A nanobody against an Acidobacteriota response regulatory domain

One arginine stood apart at this site, perched on a loop beside an otherwise helical surface. It belonged to our target, a response regulatory domain-containing protein from unclassified Acidobacteriota.

Here is the target sequence: MKTILVVGRDWKFRALLRAQLLEEGYAALGFETLEEAAAQLVFDRKPAALVFDTTDALPGSFQAQLTALAERLPVLIATAADESLDAGRARLLRRPLRIEDVMAELRALLID

And here is the starting nanobody: EVQLVESGGGLVQAGGSLRLSCVASGIISNSLLMAWYRQPPGNERDWVATILITFTRYADSVKGRFTVSRDNAKNTLYLQMNSLEPEDTATYYCWDYDRDIWGQGTLVTVSS

Predicted complex (target, then binder):
């Protein structure tokens, strides 16, 4: 079973995405912050992917962490249309988004 | 090949302090995260603290008493342990996420 880390302060986004992930046979762990999600790596060294939602995150507070994480595992970032972000190896999705858009991009990322 | 060597363990009275060091034989400044674990006598190895890029995390049992830090110039990870309790008696190990390597451990004994 593949584990997906779902990160973001918007509980509605996390809940909707986790529900869809579970429906499609993934394990889905939810966290409010990248720090909490990265701490999961001490328990599961190789999750299949991480999805980070920038909603309500402090601008600039996550760039270095996302860059470092994206060098080690697949990272998908759901962000505002106007967010200035250097994703490095991460894949960006800009809002407006539906959960199905996130799932489609995530499946493509996991095949790679 | 990078190796991790812990030091700073010993016998200490309850309420006392120790600082553990974990010296790497190679550069660790680019490690995503490093962690401290401990193995109490007759028990499994338990997570204690994590340091990643900009953040630290602690097991509930050590919050407020232990502080993890990293000195990249010296290739050294530290664990400052204050207000030590007999339950902190364990062999302490450091771990590097990227290389999945462990040190050999340093014994801490806290007497009542």
């Amino acid at each position: 079973m593949k584990t997906i880390l779902v990160v973001g302060r918007d509980w509605k986004f996390r809940a909707l995405l986790r529900a869809q992930l579970l429906e499609e046979g993934y394990a889905a762990l939810g966290f409010e912050t990248l720090e909490e999600a990265a701490a999961q790596l001490v328990f599961d060294r190789k999750p299949a992917a991480l999805v980070f939602d920038t909603t309500d995150a402090l601008p600039g507070s996550f760039q270095a962490q996302l860059t470092a994480l994206a060098e080690r595992l697949p990272v998908l970032i759901a962000t505002a249309a106007d967010e200035s972000l250097d994703a490095g190896r991460a894949r960006l999705l800009r809002r407006p988004l539906r959960i199905e858009d996130v799932m489609a991009e995530l499946r493509a990322l996991l095949i790679d | 090949e990078v190796q991790l060597v812990e030091s700073g363990g010993g016998l200490v009275q309850a309420g006392g302090s120790l600082r553990l060091s974990c010296v790497a034989s190679g550069i660790i400044s680019n490690s995503l995260l490093m962690a401290w674990y401990r193995q109490p006598p007759g028990n499994e190895r338990d997570w204690v603290a994590t340091i990643l890029i900009t953040f630290t995390r602690y097991a509930d049992s050590v919050k407020g008493r232990f502080t993890v830090s990293r000195d990249n110039a010296k290739n050294t990870l530290y664990l400052q342990m204050n207000s030590l309790e007999p339950e902190d008696t364990a062999t302490y190990y450091c771990w590097d996420y990227d290389r999945d390597i462990w040190g050999q451990g340093t014994l801490v004994t806290v007497s009542s």

Residues are numbered sequentially along each chain, with no antibody numbering scheme. Every structure and binding effect here was computed, and experiments might tell a different story.

That arginine was the target's Arg45, and the binder's CDR3 gathered around it. Nearby, the binder's framework met the target's Val42, CDR1 reached Ala68 and Arg72, and CDR2 lay over Glu35, Ala38, Ala39, Ala64 and Gln65. Each round began from the current lead, the best design so far, and only improvements were carried forward.

Round 1. The summary for Y97G was a large predicted setback. In CDR3, Tyr97 had rested against the target's Leu41 and Arg45, with hydrogen bonds to Arg45 involving the backbones of both residues. The glycine variant could not be placed reliably on the target. Losing the ring and loosening the loop probably both counted against it.

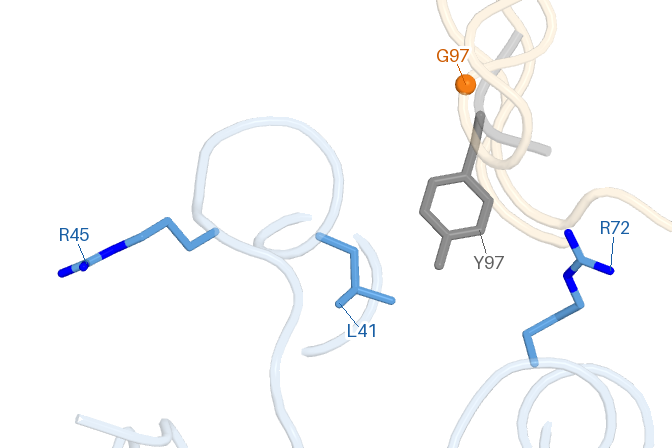
Y97G near the target's Leu41, Arg45 and Arg72, with the old side chain gray, the new one orange and target residues blue, as in all the close-ups. Here and below, any dashes link polar atoms that lie close in one sampled model; the text goes by what most predictions agree on, which may be fewer bonds.

Round 2. L32R with Y97W left the modelled hold on the target far looser than the current lead's, with no dependable arrangement of the two proteins. Leu32 in CDR1 had lain against the target's Ala68 and Arg72, so an arginine there risked charge repulsion. Tryptophan may also have fitted poorly in the tyrosine's place, and the two effects could not be separated.

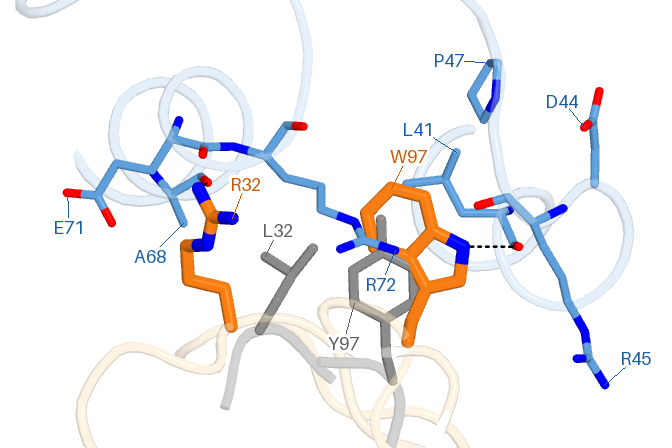
L32R and Y97W with the target's Leu41, Arg45, Ala68 and Arg72.

Round 3. R57L made predicted binding essentially no different. Arg57 in CDR2 had leaned on the target's Ala39, and leucine did the same. That contact apparently needed only a stretch of hydrocarbon, which both side chains offered. The starting design remained the current lead.

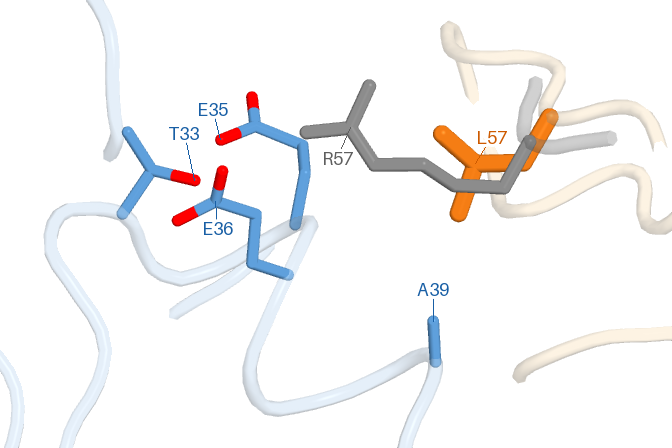
R57L beside the target's Glu35, Glu36 and Ala39.

Round 4. In this binder, R99N with D100Y sharply reduced predicted binding, and no convincing complex emerged. Within CDR3, Arg99 had only grazed the target's Arg45, while Asp100 had sat against it. Removing a negative charge beside that arginine seemed the likelier problem, although neither substitution was tested alone.

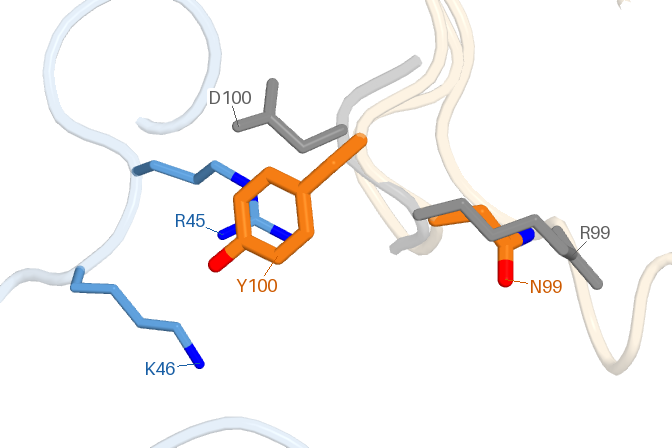
R99N and D100Y, overlaid on the earlier pose, near the target's Arg45 and Lys46.

Round 5. Should the binder carry N30D and S31D, the prediction ran, its affinity would fall steeply. In CDR1, Asn30 had made a backbone hydrogen bond to the target's Arg72, which Ser31 merely brushed. Acidic residues might have seemed natural partners for an arginine, yet the variant's position became uncertain. The contacts did not explain why.

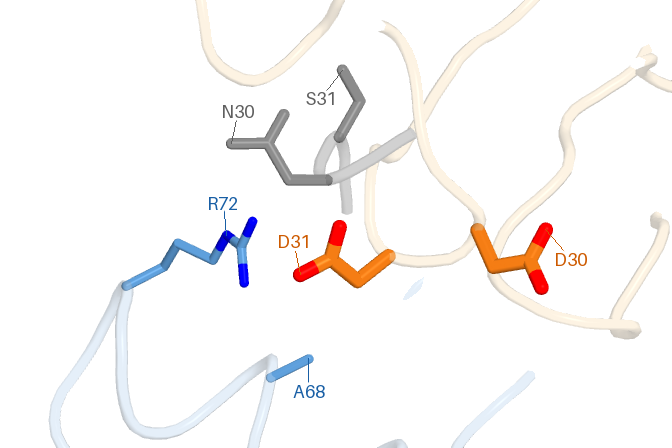
N30D and S31D, overlaid on the earlier pose, near the target's Ala68 and Arg72.

Round 6. What I53E with F55Y did to modelled binding was reduce it greatly, leaving no trustworthy placement. In CDR2, Ile53 had touched the target's Ala64 and Gln65, and Phe55 had covered Glu35 and Gln65. The new glutamate may have been unwelcome near the target's own acidic residues, or the tyrosine's hydroxyl may have lacked room.

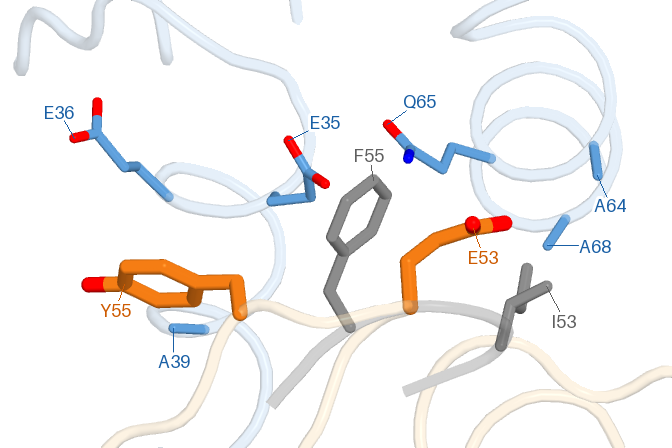
I53E and F55Y with the target's Glu35, Glu36, Ala64 and Gln65.

Round 7. For L52P, the verdict was a major predicted setback. Leu52 in CDR2 had made a nonpolar contact with the target's Ala38, and with proline the model could not settle on a complex. Proline has a shorter reach and restricts the backbone, so it may have both lost the contact and distorted the loop.

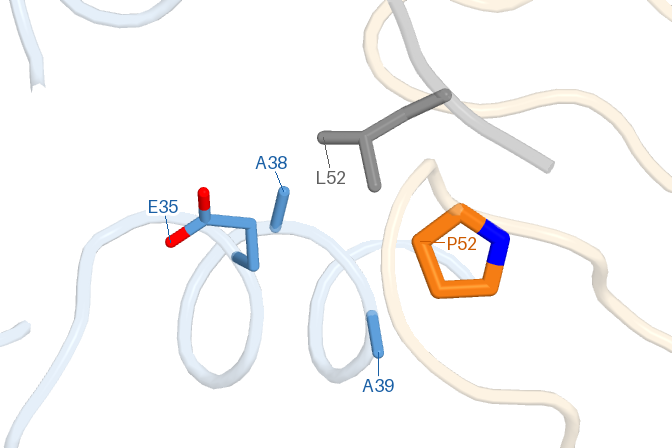
L52P beside the target's Glu35, Ala38 and Ala39.

Round 8. Y97D with R99W left the binder's predicted grip much looser, and its docking unresolved. Aspartate offered a charge to the target's Arg45 but gave up the ring that had covered both Arg45 and Leu41. That loss plausibly mattered, though the bulky tryptophan, replacing the binder's marginal Arg99, could also have disturbed CDR3.

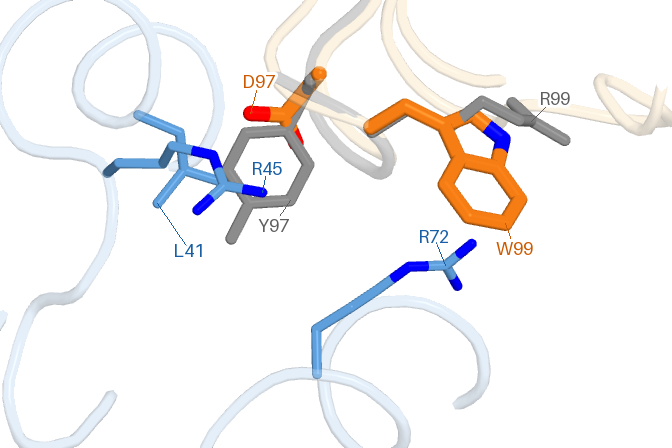
Y97D and R99W, overlaid on the earlier pose, near the target's Leu41, Arg45 and Arg72.

Round 9. I53P with R57E made computed binding far weaker. The binder's Ile53 had met the target's Ala64 and Gln65, and its Arg57 had met Ala39, but the variant had no reliable position. Since leucine had been tolerated at 57, losing the positive charge seemed an insufficient explanation. Adding a negative one near the target's Glu35 and Glu36 was a plausible cause, though proline's share was unknown.

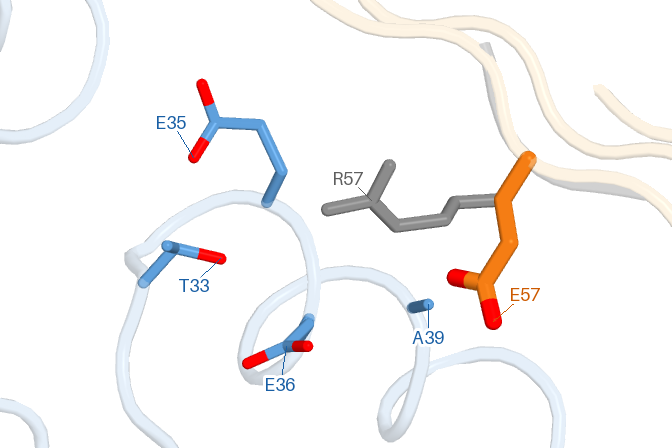
R57E, overlaid on the earlier pose, near the target's Glu35, Glu36 and Ala39.

Round 10. In this binder, L32F boosted predicted binding. Phenylalanine kept the leucine's contacts with the target's Ala68 and Arg72 and also reached Leu41 and Leu69. Elsewhere, the binder's Trp95 gained contact with the target's Arg45. The larger ring appeared to fill a nonpolar space that leucine had only partly occupied. This variant became the current lead.

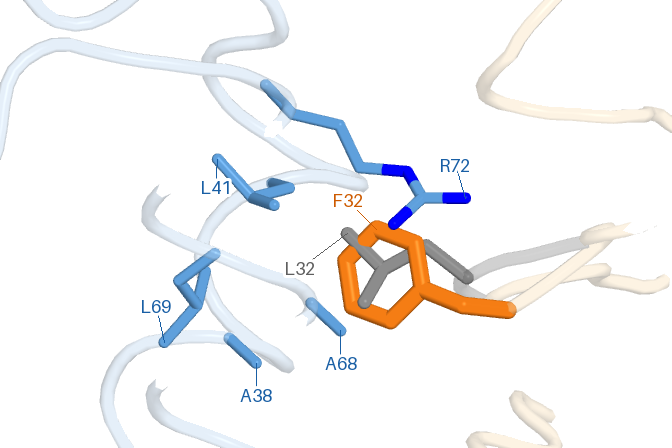
L32F among the target's Ala38, Leu41, Ala68, Leu69 and Arg72.

Round 11. With F55W and Y97R, the binder's affinity was expected to drop sharply, and no credible complex formed in the model. In the current lead, Phe55 lay on the target's Glu35, while Tyr97 touched Leu41, Arg45 and now Arg72. An arginine between those target arginines would probably have been repelled, though the larger ring at 55 may have contributed.

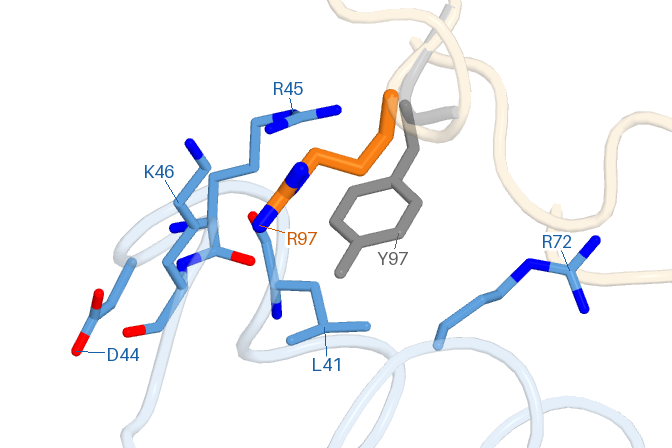
Y97R, overlaid on the earlier pose, near the target's Leu41, Arg45 and Arg72.

Round 12. Relative to the current lead, F55N with Y97W greatly reduced predicted binding and left the placement in doubt. Asparagine removed the ring over the target's Glu35, while tryptophan changed the shape and hydrogen-bonding groups presented to Arg45. As in round 2, the result hinted that aromatic character was insufficient at 97, but again a second substitution clouded the reading.

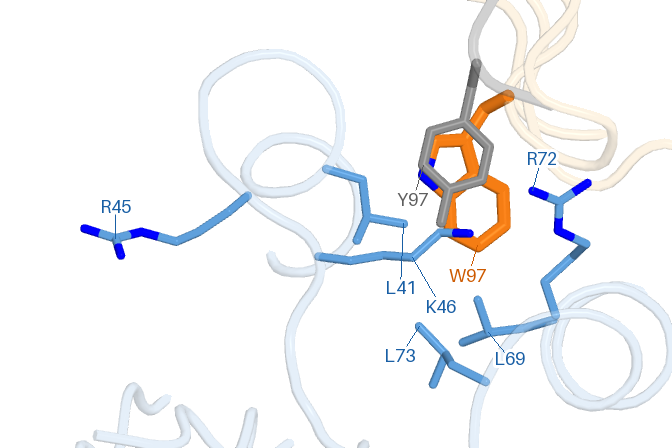
Y97W with the target's Leu41, Arg45, Leu69 and Arg72.

Round 13. D98N came out as a predicted setback. Asp98 in CDR3 had formed a salt bridge with the target's Arg72 and a backbone hydrogen bond to Arg45, whereas asparagine only skimmed Ala68 and Arg72. The binder's Phe32 also lost the target's Leu41 and Arg72, and Tyr97 lost its backbone hydrogen bond to Arg45. New contacts, from the binder's Leu33 to the target's Ala38 and from Leu52 and Ile53 to Glu35, did not compensate. Because the two side chains are so similar in size, the charge itself seemed to hold the binder in register.

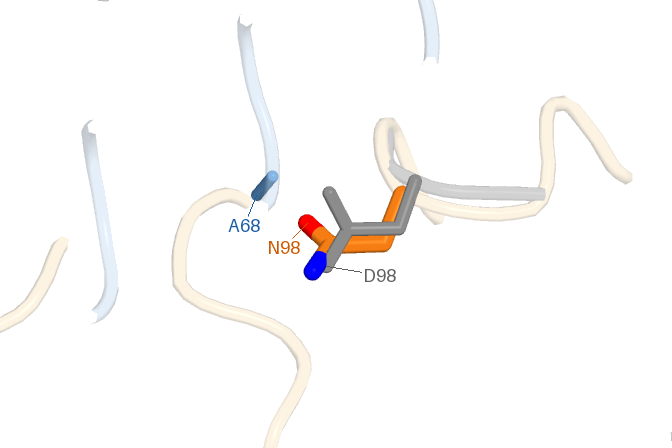
D98N near the target's Ala68, with the old binder overlaid on the new pose.

Round 14. L33F with D100Y loosened the modelled hold severely, and the binder could not be positioned with any certainty. Leu33 in CDR1 had rested on the target's Leu41, and in the current lead Asp100 had a salt bridge with Arg45. Tyrosine could not supply that charge, and phenylalanine may have crowded the interface. Either could have been responsible.

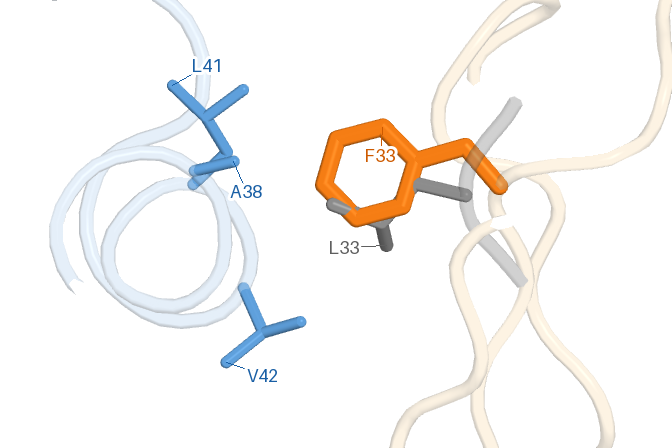
L33F, overlaid on the earlier pose, near the target's Ala38, Leu41 and Val42.

Round 15. Y97K with D98L made predicted binding much weaker, without a dependable complex. Together they removed the ring against the target's Leu41 and the acid paired with Arg72, and brought a positive charge toward Arg45. The CDR3 loop probably no longer complemented this basic patch.

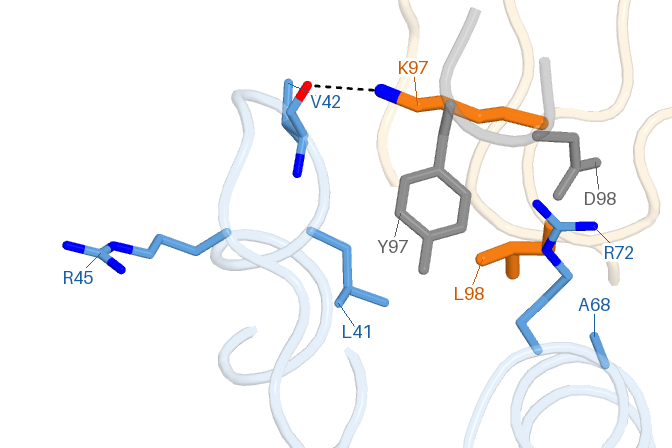
Y97K and D98L with the target's Leu41, Arg45 and Arg72.

Round 16. In this binder, A35V cut predicted binding substantially. At the end of CDR1, alanine and valine alike made only glancing contact with the target's Val42, but their neighbours changed. The binder's Tyr37 lost its hydrogen bond to the Val42 backbone, and Trp47 and Thr50 lost touch with that residue. The branched side chain seemed to keep Val42 from seating among them.

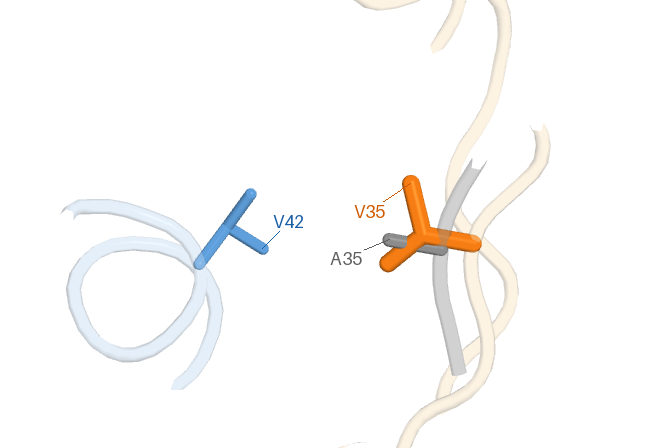
A35V facing the target's Val42.

Round 17. Should the binder carry N30H and A35D, its computed affinity would fall a long way. In the current lead, Asn30 just brushed the target's Arg72, and Ala35 did the same to Val42. Neither replacement kept a lasting contact, and the binder adopted a different pose. A charge facing the nonpolar Val42 was a plausible cause, though the histidine's part was not isolated.

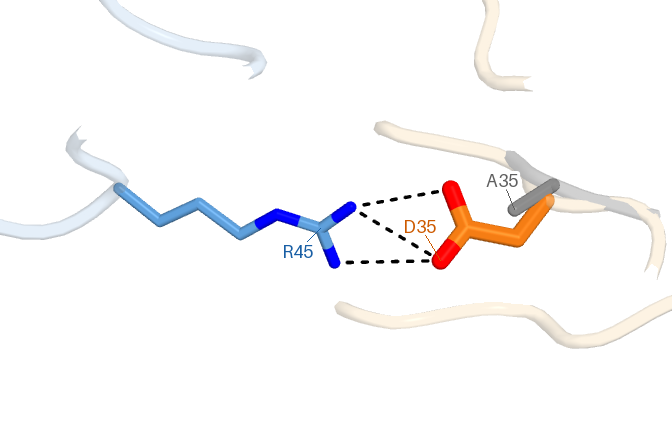
A35D near the target's Arg45, with the old binder overlaid on the new pose.

Round 18. What T50M with R57K did to predicted binding was improve it. In CDR2, Thr50 had touched the target's Val42, and methionine kept that contact while extending to Ala39. Lysine, meanwhile, met Ala39 more faintly than arginine had. The longer nonpolar side chain at 50 may have covered this patch better, but the credit belonged to the pair, and both entered the current lead.

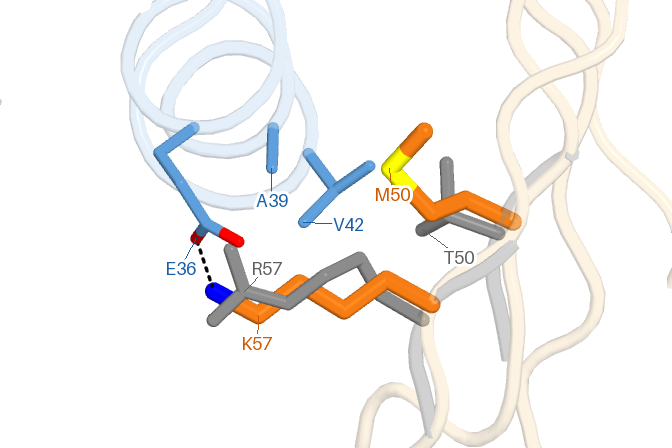
T50M and R57K with the target's Glu36, Ala39 and Val42.

Round 19. The summary for I53P with R99Q was a predicted improvement, and both were kept. The binder's Ile53 had touched the target's Ala64, and Arg99 had grazed Arg45, yet neither replacement made a consistent contact, so the contacts did not explain the gain. Proline may have stiffened CDR2, or glutamine may have eased repulsion near Arg45. Proline's acceptance here also pointed toward R57E as the trouble in round 9, although the background had changed.

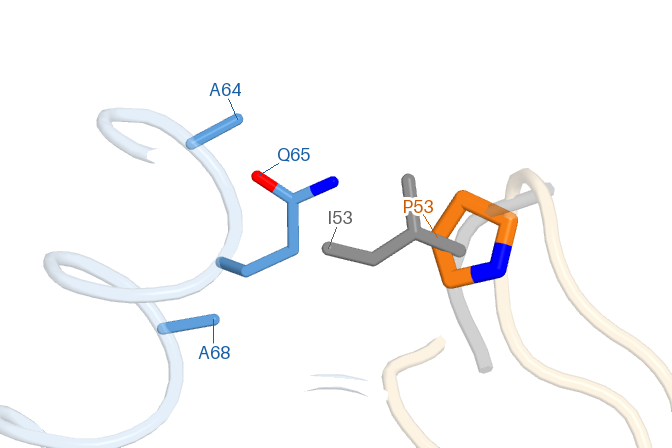
I53P near the target's Ala64, Gln65 and Ala68.

The best design overall thus carried L32F, T50M, I53P, R57K and R99Q. It was predicted to bind far better than the start, with a confidently modelled interface.

Here is its sequence: EVQLVESGGGLVQAGGSLRLSCVASGIISNSFLMAWYRQPPGNERDWVAMILPTFTKYADSVKGRFTVSRDNAKNTLYLQMNSLEPEDTATYYCWDYDQDIWGQGTLVTVSS

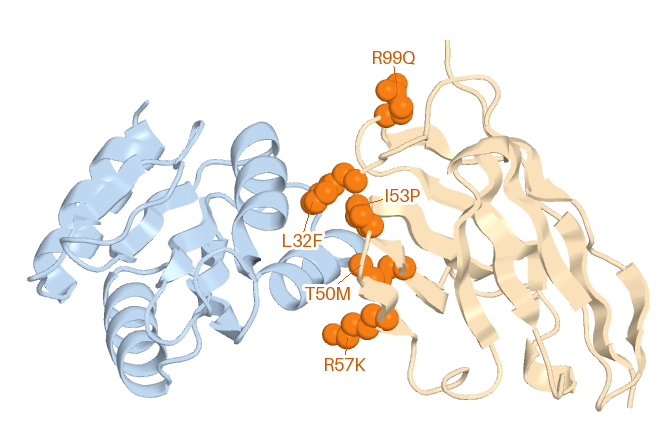
The final complex, with the target pale blue, the binder pale orange and side chains that differ from the start as orange spheres.

So what did this target want? Around its Arg45 and Arg72, the predictions favored a CDR3 with tyrosine at 97 and aspartates at 98 and 100, bridging to Arg72 and Arg45 respectively. The evidence was most direct for Tyr97 and Asp98, since Asp100 was never changed alone.

Over the target's nonpolar surface, they favored phenylalanine at binder position 32, reaching Leu41 and Leu69. The target's Val42 was best enclosed by the binder's Leu33, Tyr37, Trp47, Met50 and Trp95, with a small alanine at 35 apparently leaving it room. At the acidic edge, the binder's Leu52 and Phe55 covered the target's Glu35, and Lys57 formed a salt bridge with Glu36 in the final model. Binder positions 53 and 99 needed no direct contact.

The predictions argued against removing the ring at 97 or the charge at 98, enlarging position 35, or placing proline at 52. More tentatively, since the evidence came from paired substitutions, they disfavored positive charges facing the target's arginines and negative charges facing its glutamates.